# Side-chain replacements in a nanobody against a bacterial methylation subunit

A phenylalanine on a β-strand sits at the heart of this site, alongside a second strand, a short loop carrying an aspartate, and the end of a helix. The target is a putative type III restriction-modification system methylation subunit from bacteria, and the binder is a nanobody.

Target sequence: MCWKKANLDLFVDNIKPDRTPEDLLFQVMLDWGVDLALPIAKQSIQGKDVFFVDGNVLTACFDASGSIDETFVKELAKLQPLRVVFRDAGFKNSAVKINVEQIFKLMSPVTEVKCI

Starting nanobody: DVQLVESGGGLVQPGGSLRLSCAASGRGASKNTYGWFRQAPGKAREFVVAISADGSTLDAVSLEGRFTISRDNAKNTVYLQINSLRPEDTAVYYCASFDGPNPAAFMPAEFYDYWGQGTLVTVSS

Backbone model:
Amino acid sequence: MCWKKANLDLFVDNIKPDRTPEDLLFQVMLDWGVDLALPIAKQSIQGKDVFFVDGNVLTACFDASGSIDETFVKELAKLQPLRVVFRDAGFKNSAVKINVEQIFKLMSPVTEVKCI
Amino acid sequence: DVQLVESGGGLVQPGGSLRLSCAASGRGASKNTYGWFRQAPGKAREFVVAISADGSTLDAVSLEGRFTISRDNAKNTVYLQINSLRPEDTAVYYCASFDGPNPAAFMPAEFYDYWGQGTLVTVSS
Repeated sequence: MCWKKANLDLFVDNIKPDRTPEDLLFQVMLDWGVDLALPIAKQSIQGKDVFFVDGNVLTACFDASGSIDETFVKELAKLQPLRVVFRDAGFKNSAVKINVEQIFKLMSPVTEVKCI
Repeated sequence: DVQLVESGGGLVQPGGSLRLSCAASGRGASKNTYGWFRQAPGKAREFVVAISADGSTLDAVSLEGRFTISRDNAKNTVYLQINSLRPEDTAVYYCASFDGPNPAAFMPAEFYDYWGQGTLVTVSS
């Protein structure tokens, strides 16, 4: 089960449909104490935008279309990020959502997983 | 091992465009990942863009999409198209590569094994 912090819950209470992915990324970085001055890059993986902060420090996918499957999750786990963030609404089904932490425990056990 | 030679640098006016080339040769050149970095005077080297063998790109968000990477596998050449040039884009631009499939999260320079000598871009003030 994906884990949520109380500080991130405060930000989630104010998420509106018009928020940009960069707005969400900066909110997550603030909650996790990640330096906002770190370099940020973006790549399309399986048609979804994926943000990277300072290489593997933070990997974020804010896609909420319900298209995230286990193959996509495993591709991100291969990158061995220190932290990864998904949207709850982005998962294809509840089986993928339940298995996300198990996939990271097996493939990248150092990774802290959050869902928002 | 891969050898990289950049070209296309020069003096350009603000608002202009420039295309840099990186000619790659050697074993694995067609399968490597390529990146562009730049180093302004007195600044640390920074990541600009990268492209994997399958054409996927990784783009620095701070550069606002003004920098586009492409590759021509028939020529083993990688290009950097720079649009809407600003004085702060003045820098030496380096082509770099590393061997292997790229999880395109590797923007730090230390992951790149091969480097060109750089080409200077000067945006007039």

All structures and effects on binding here come from computation, not experiment. Numbering is sequential along each chain and follows no antibody scheme.

At the start, binder D59 (CDR2) and V61 (framework) form backbone-to-backbone hydrogen bonds with target K42 and I40, respectively. Binder L58 rests against target A41 and F52. From CDR3, M107 spreads over target P39 to A41 and F52 to G55, and P108 touches target G55. Each step modifies the parent, meaning the best design so far.

## Step 1: S56K, L58F, P103A, A104G

If S56K, L58F, P103A and A104G are introduced, the predicted verdict for binding is severe impairment. In the parent, L58 packs against target A41 and F52, while S56 and A104 only graze target Q43 and P103 grazes target L79. The variant has no reliable placement, so the loss cannot be assigned among these CDR2 and CDR3 replacements. The parent stays.

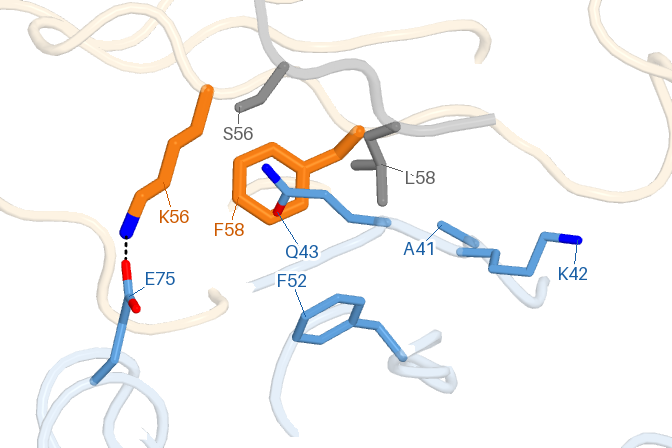
L58F and S56K near target A41, K42, Q43, F52 and E75, with old side chains gray, new ones orange and target residues blue. Only one of the repeated predictions is pictured each time, with dashes for its possible hydrogen bonds; some don't hold up in repeat predictions, and the text doesn't count them.

## Step 2: D59T

D59T likely makes the binder neither tighter nor looser than the parent. Threonine keeps the hydrogen bond to target K42, as expected for a bond between main chains. Binder E64 gains a salt bridge to target K42 but also approaches the like-charged target E22, and the two effects may cancel. D59 is retained.

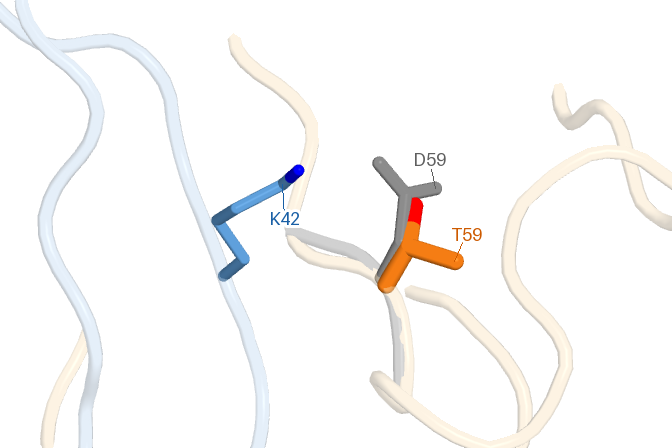
D59T beside target K42.

## Step 3: S52G

With S52G introduced, predicted affinity rises. Neither serine nor glycine at this CDR2 position holds a steady contact with the target, so contacts do not explain the gain. Glycine may let the loop settle differently. This design becomes the parent.

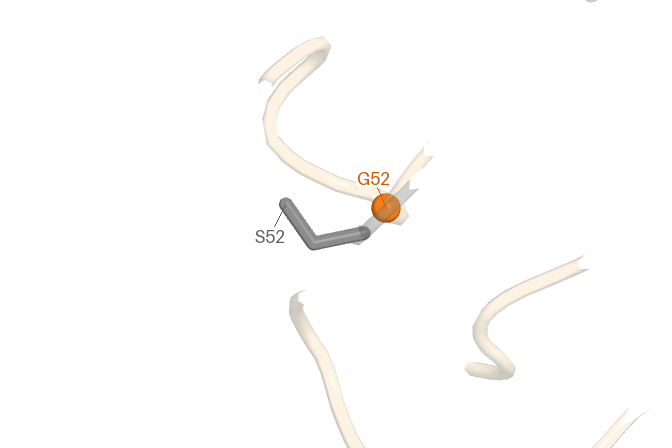
S52G, with no target residue close enough to draw.

## Step 4: A104P

If A104P is introduced, binding is predicted to suffer badly. In the parent, this CDR3 alanine lies against target L79, whereas the proline variant finds no dependable pose. Proline restricts the backbone and removes its amide hydrogen, which may be incompatible with the bound loop. Alanine stays.

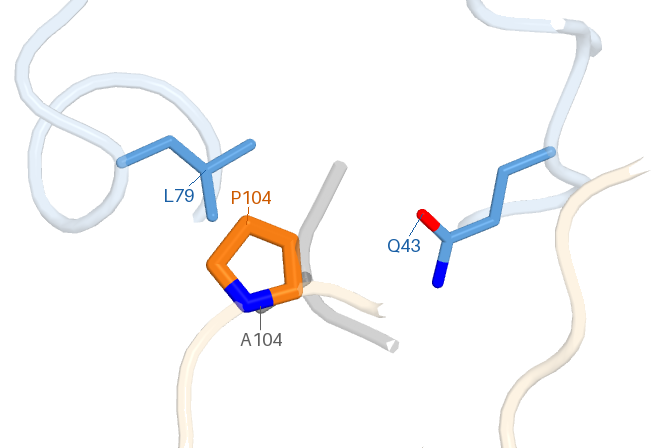
A104P near target Q43 and L79.

## Step 5: L58F

L58F likely makes a far looser binder than the parent. Leucine nestles among target A41, K42, Q43 and F52, and with phenylalanine the complex can no longer be modelled with confidence. Both side chains are hydrophobic, so the likely problem is the larger, flatter ring. This replacement alone could account for step 1, although its companions there are not thereby cleared. It is discarded.

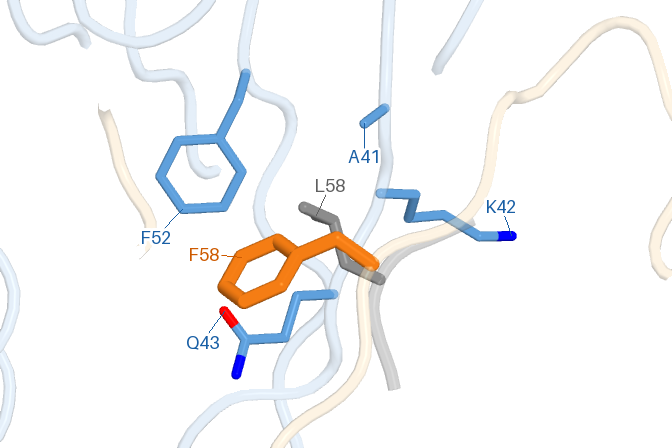
L58F among target A41, K42, Q43 and F52.

## Step 6: L58Y, A104H, M107L, P108L

With L58Y, A104H, M107L and P108L introduced, computed affinity falls sharply. In the parent, L58 sits against both target strands, A104 touches target L79, P108 touches target G55, and M107 covers target P39, I40, A41, D54 and G55. No credible pose remains. Another aromatic ring at binder position 58 is a reasonable suspect, but nothing is isolated here. The parent is kept.

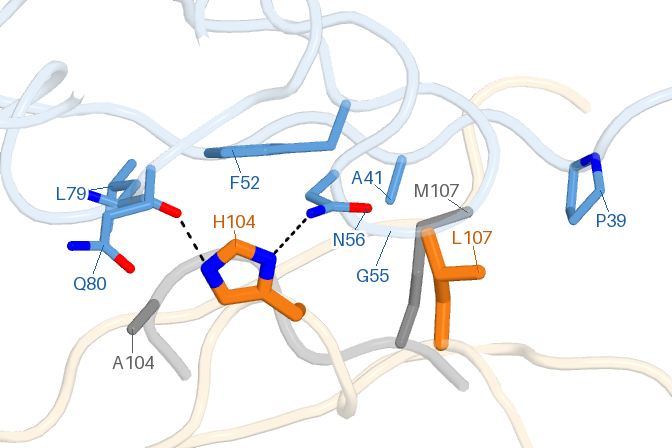
M107L and A104H with target P39, A41, F52, G55, N56, L79 and Q80.

## Step 7: T33A

If T33A is introduced, the prediction is impaired binding. This CDR1 position has no lasting target contact as either residue, and the design loses ground even though binder A104 gains packing against target F52. The contacts leave this unexplained; threonine may help support the neighbouring loops. T33 stays.

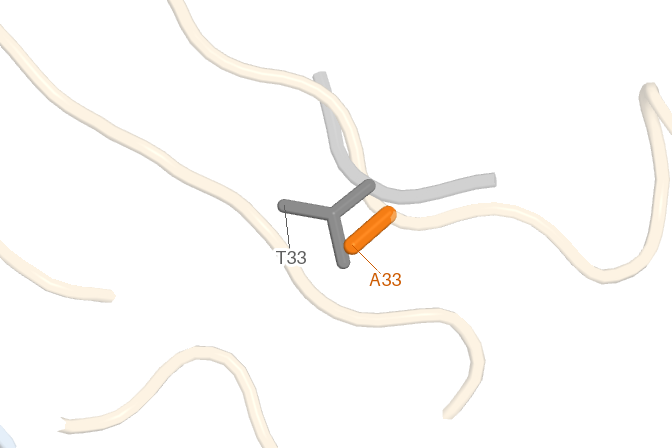
T33A, with no target residue within drawing range.

## Step 8: S56I, T57P, D59E, F106W

Together, S56I, T57P, D59E and F106W are predicted to make a much tighter binder than the parent. In CDR2, I56 packs against target Q43, which serine only brushed. The backbone of P57 hydrogen-bonds to the same glutamine, whereas T57 skimmed target K42 to S44. E59 preserves the main-chain bond to target K42. In CDR3, W106 just reaches target Q43, where phenylalanine had no steady contact.

Elsewhere, binder N102 now packs against target L79 and hydrogen-bonds to its backbone, and P103 meets target Q43. Binder A105 and P108 let go of target F52 and G55, respectively. Enclosing the glutamine and tying CDR3 to the helix plausibly outweigh those losses, although no single replacement can take the credit. All four are carried forward.

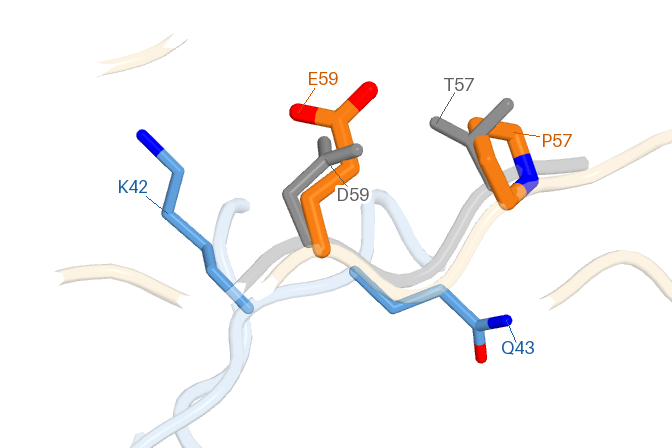
D59E and T57P beside target K42 and Q43.

## Step 9: L58N, E59Y, P103L, A104Q

With L58N, E59Y, P103L and A104Q introduced, modelled affinity drops steeply. The parent holds the target strand through L58 and E59, while P103 contacts target Q43, F52 and L79, and A104 contacts target F52 and N56. The variant cannot be placed reliably. A polar asparagine in leucine's largely nonpolar seat is one possible cause among several. None of the four is kept.

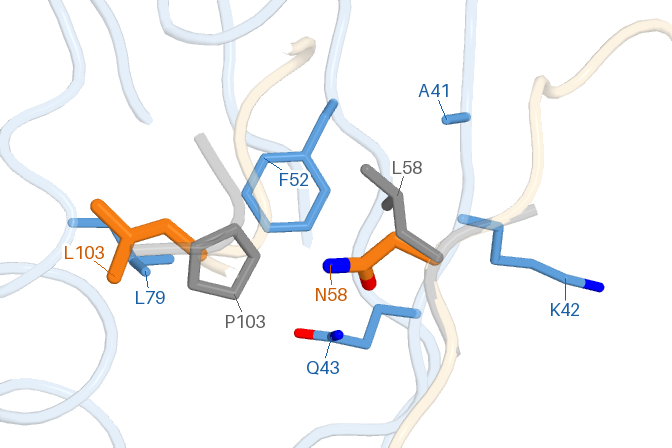
P103L and L58N, overlaid on the parent's pose, with target A41, K42, Q43, F52 and L79.

## Step 10: L58P

If L58P is introduced, the expected result is a large loss of binding. Leucine's packing against target A41, K42, Q43 and F52 gives way to an uncertain pose. Proline has less reach and may also distort the backbone next to the bond between binder E59 and target K42. Leucine stays.

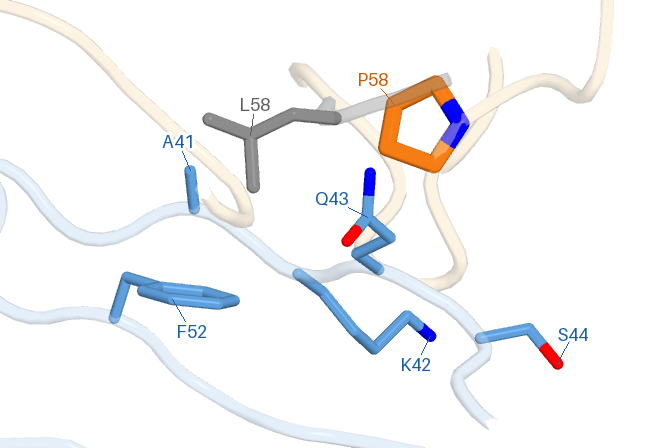
L58P, overlaid on the parent's pose, with target A41, K42, Q43, S44 and F52.

## Step 11: P57Y, L58Q, E59I, M107I

P57Y, L58Q, E59I and M107I likely leave the binder far looser than the parent. The CDR2 replacements rewrite the stretch that bonds to target Q43 and K42 and packs against F52. In CDR3, a shorter, branched isoleucine replaces the flexible methionine spanning target P39 to A41, F52, D54 and G55. Changes in either loop could explain why no convincing pose emerges. The parent stands.

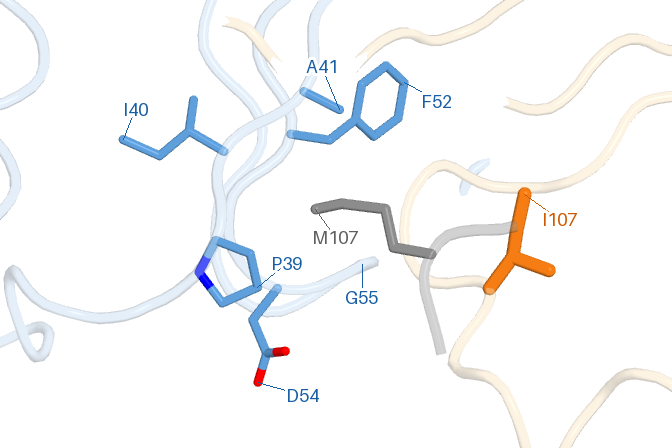
M107I, overlaid on the parent's pose, with target P39, I40, A41, F52, D54 and G55.

## Step 12: E59D

With E59D introduced, predicted affinity falls a long way. The charge is unchanged and the side chain is only one methylene shorter, yet the backbone bond to target K42 disappears. Binder P57 also loses its bond to target Q43, and N102 releases target L79.

Aspartate makes the bond to target K42 in the starting design, as does threonine in step 2. The preference for glutamate therefore seems to depend on the replacements adopted since, perhaps through the shape of CDR2. E59 is retained.

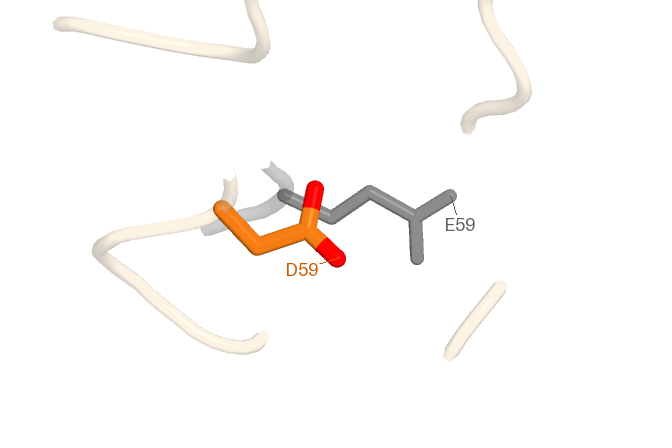
E59D, with the parent overlaid on the variant's pose and no target residue close enough to draw.

## Step 13: P108K

If P108K is introduced, the computed verdict is improved binding. The parent's CDR3 proline has no steady hold on the target. Lysine lies along target D54 and G55 and forms a salt bridge with that aspartate, while binder A104 gains contact with target G55. A long, positive side chain appears well suited to this acidic loop. This design becomes the parent.

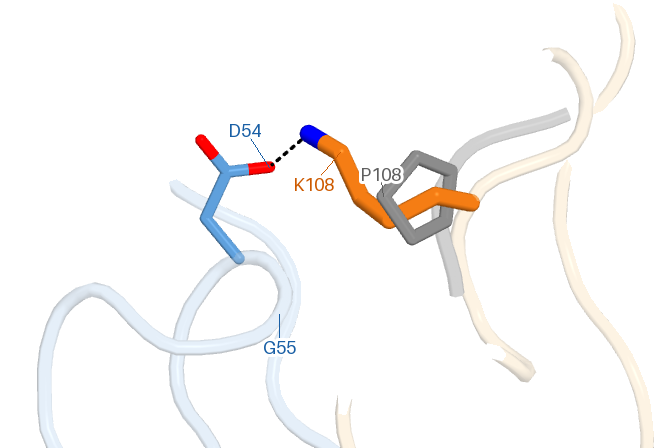
P108K beside target D54 and G55.

## Step 14: I56V, A104P, M107F, K108I

I56V, A104P, M107F and K108I likely make a much looser binder than the parent. Valine shortens the side chain resting on target Q43, and proline replaces the alanine against target F52, G55 and N56. Phenylalanine puts a rigid ring where methionine spreads across the site, and isoleucine cannot form a salt bridge with target D54. No trustworthy pose results. Given step 4, A104P may be enough to explain this, and the set is dropped.

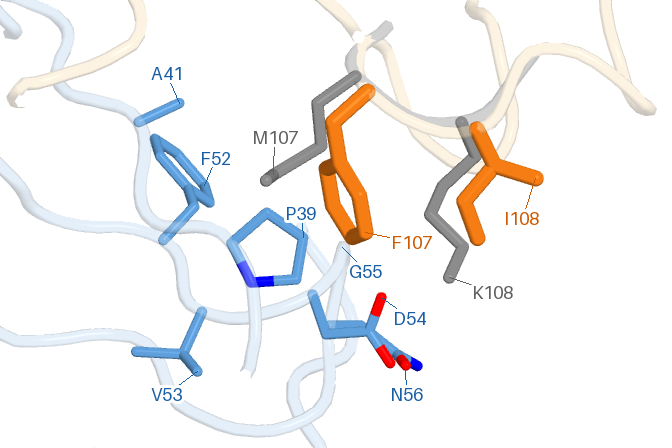
M107F and K108I, overlaid on the parent's pose, with target P39, A41, F52, V53, D54, G55 and N56.

## Step 15: A104L

With A104L introduced, predicted affinity holds about steady. Leucine keeps alanine's contacts with target F52, G55 and N56 and extends to target L79 and P81, while binder P103 picks up target F52. There is apparently room for a larger side chain, but the added contacts bring no clear benefit. Alanine is kept.

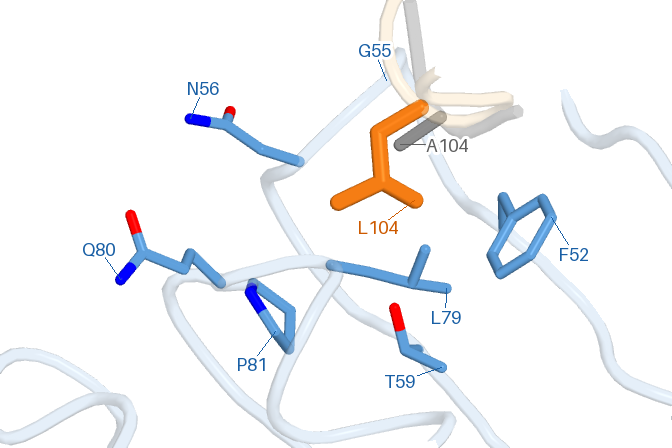
A104L with target F52, G55, N56, T59, L79, Q80 and P81.

## Step 16: L58V, E59M, N102F, K108D

If L58V, E59M, N102F and K108D are introduced, the prediction is severely weakened binding. Valine has less reach than leucine toward target A41 and F52, and methionine replaces the glutamate whose backbone bonds to target K42. Phenylalanine lacks asparagine's polar group for bonding to target L79, and aspartate would put a negative charge near target D54. Without a reliable pose, these possible causes cannot be separated. The parent stays.

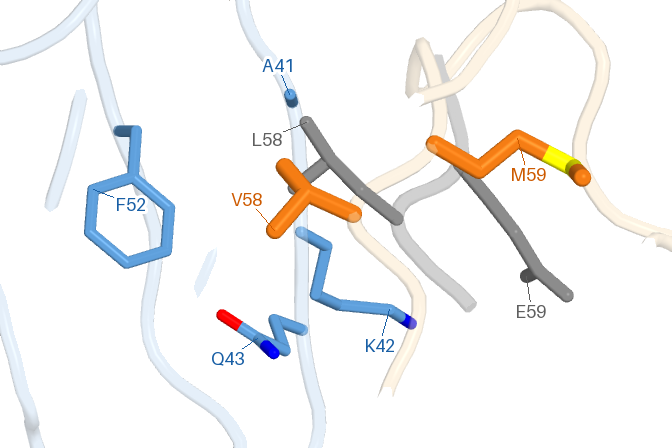
L58V and E59M near target A41, K42, Q43 and F52.

## The resulting design

The best design is the one from step 13, carrying S52G, S56I, T57P, D59E, F106W and P108K. Its interface is modelled with confidence, and it is predicted to bind far better than the start.

Final nanobody: DVQLVESGGGLVQPGGSLRLSCAASGRGASKNTYGWFRQAPGKAREFVVAIGADGIPLEAVSLEGRFTISRDNAKNTVYLQINSLRPEDTAVYYCASFDGPNPAAWMKAEFYDYWGQGTLVTVSS

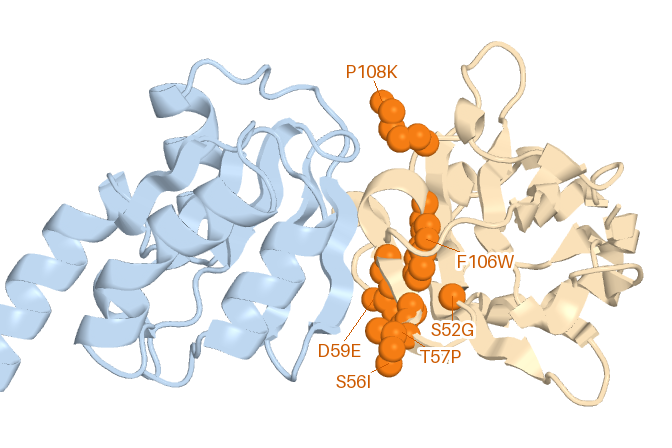
The whole final complex, with the target pale blue, the binder pale orange and side chains that differ from the start as orange spheres.

## What this target wants

The predictions favor a binder that pairs its backbone with the target strand from I40 to Q43, here through P57, E59 and V61, and covers target A41 and F52 with aliphatic side chains. Leucine is preferred at binder position 58, where every variant tried fares far worse, although only phenylalanine and proline are tested alone. Flexible M107 covers the adjoining surface, but its alternatives appear only in combinations.

Around this core, the models favor a positive side chain at binder position 108 facing target D54, and glycine at binder position 52. They also favor I56, P57, E59 and W106 as a set, which brings packing around target Q43 and lets binder N102 bond to target L79. Binder position 104 accepts alanine or leucine.

In the binder, the predictions argue against an aromatic ring at position 58, proline at 58 or 104, alanine in place of T33, and shortening E59 to aspartate once the surrounding loop has been remodelled.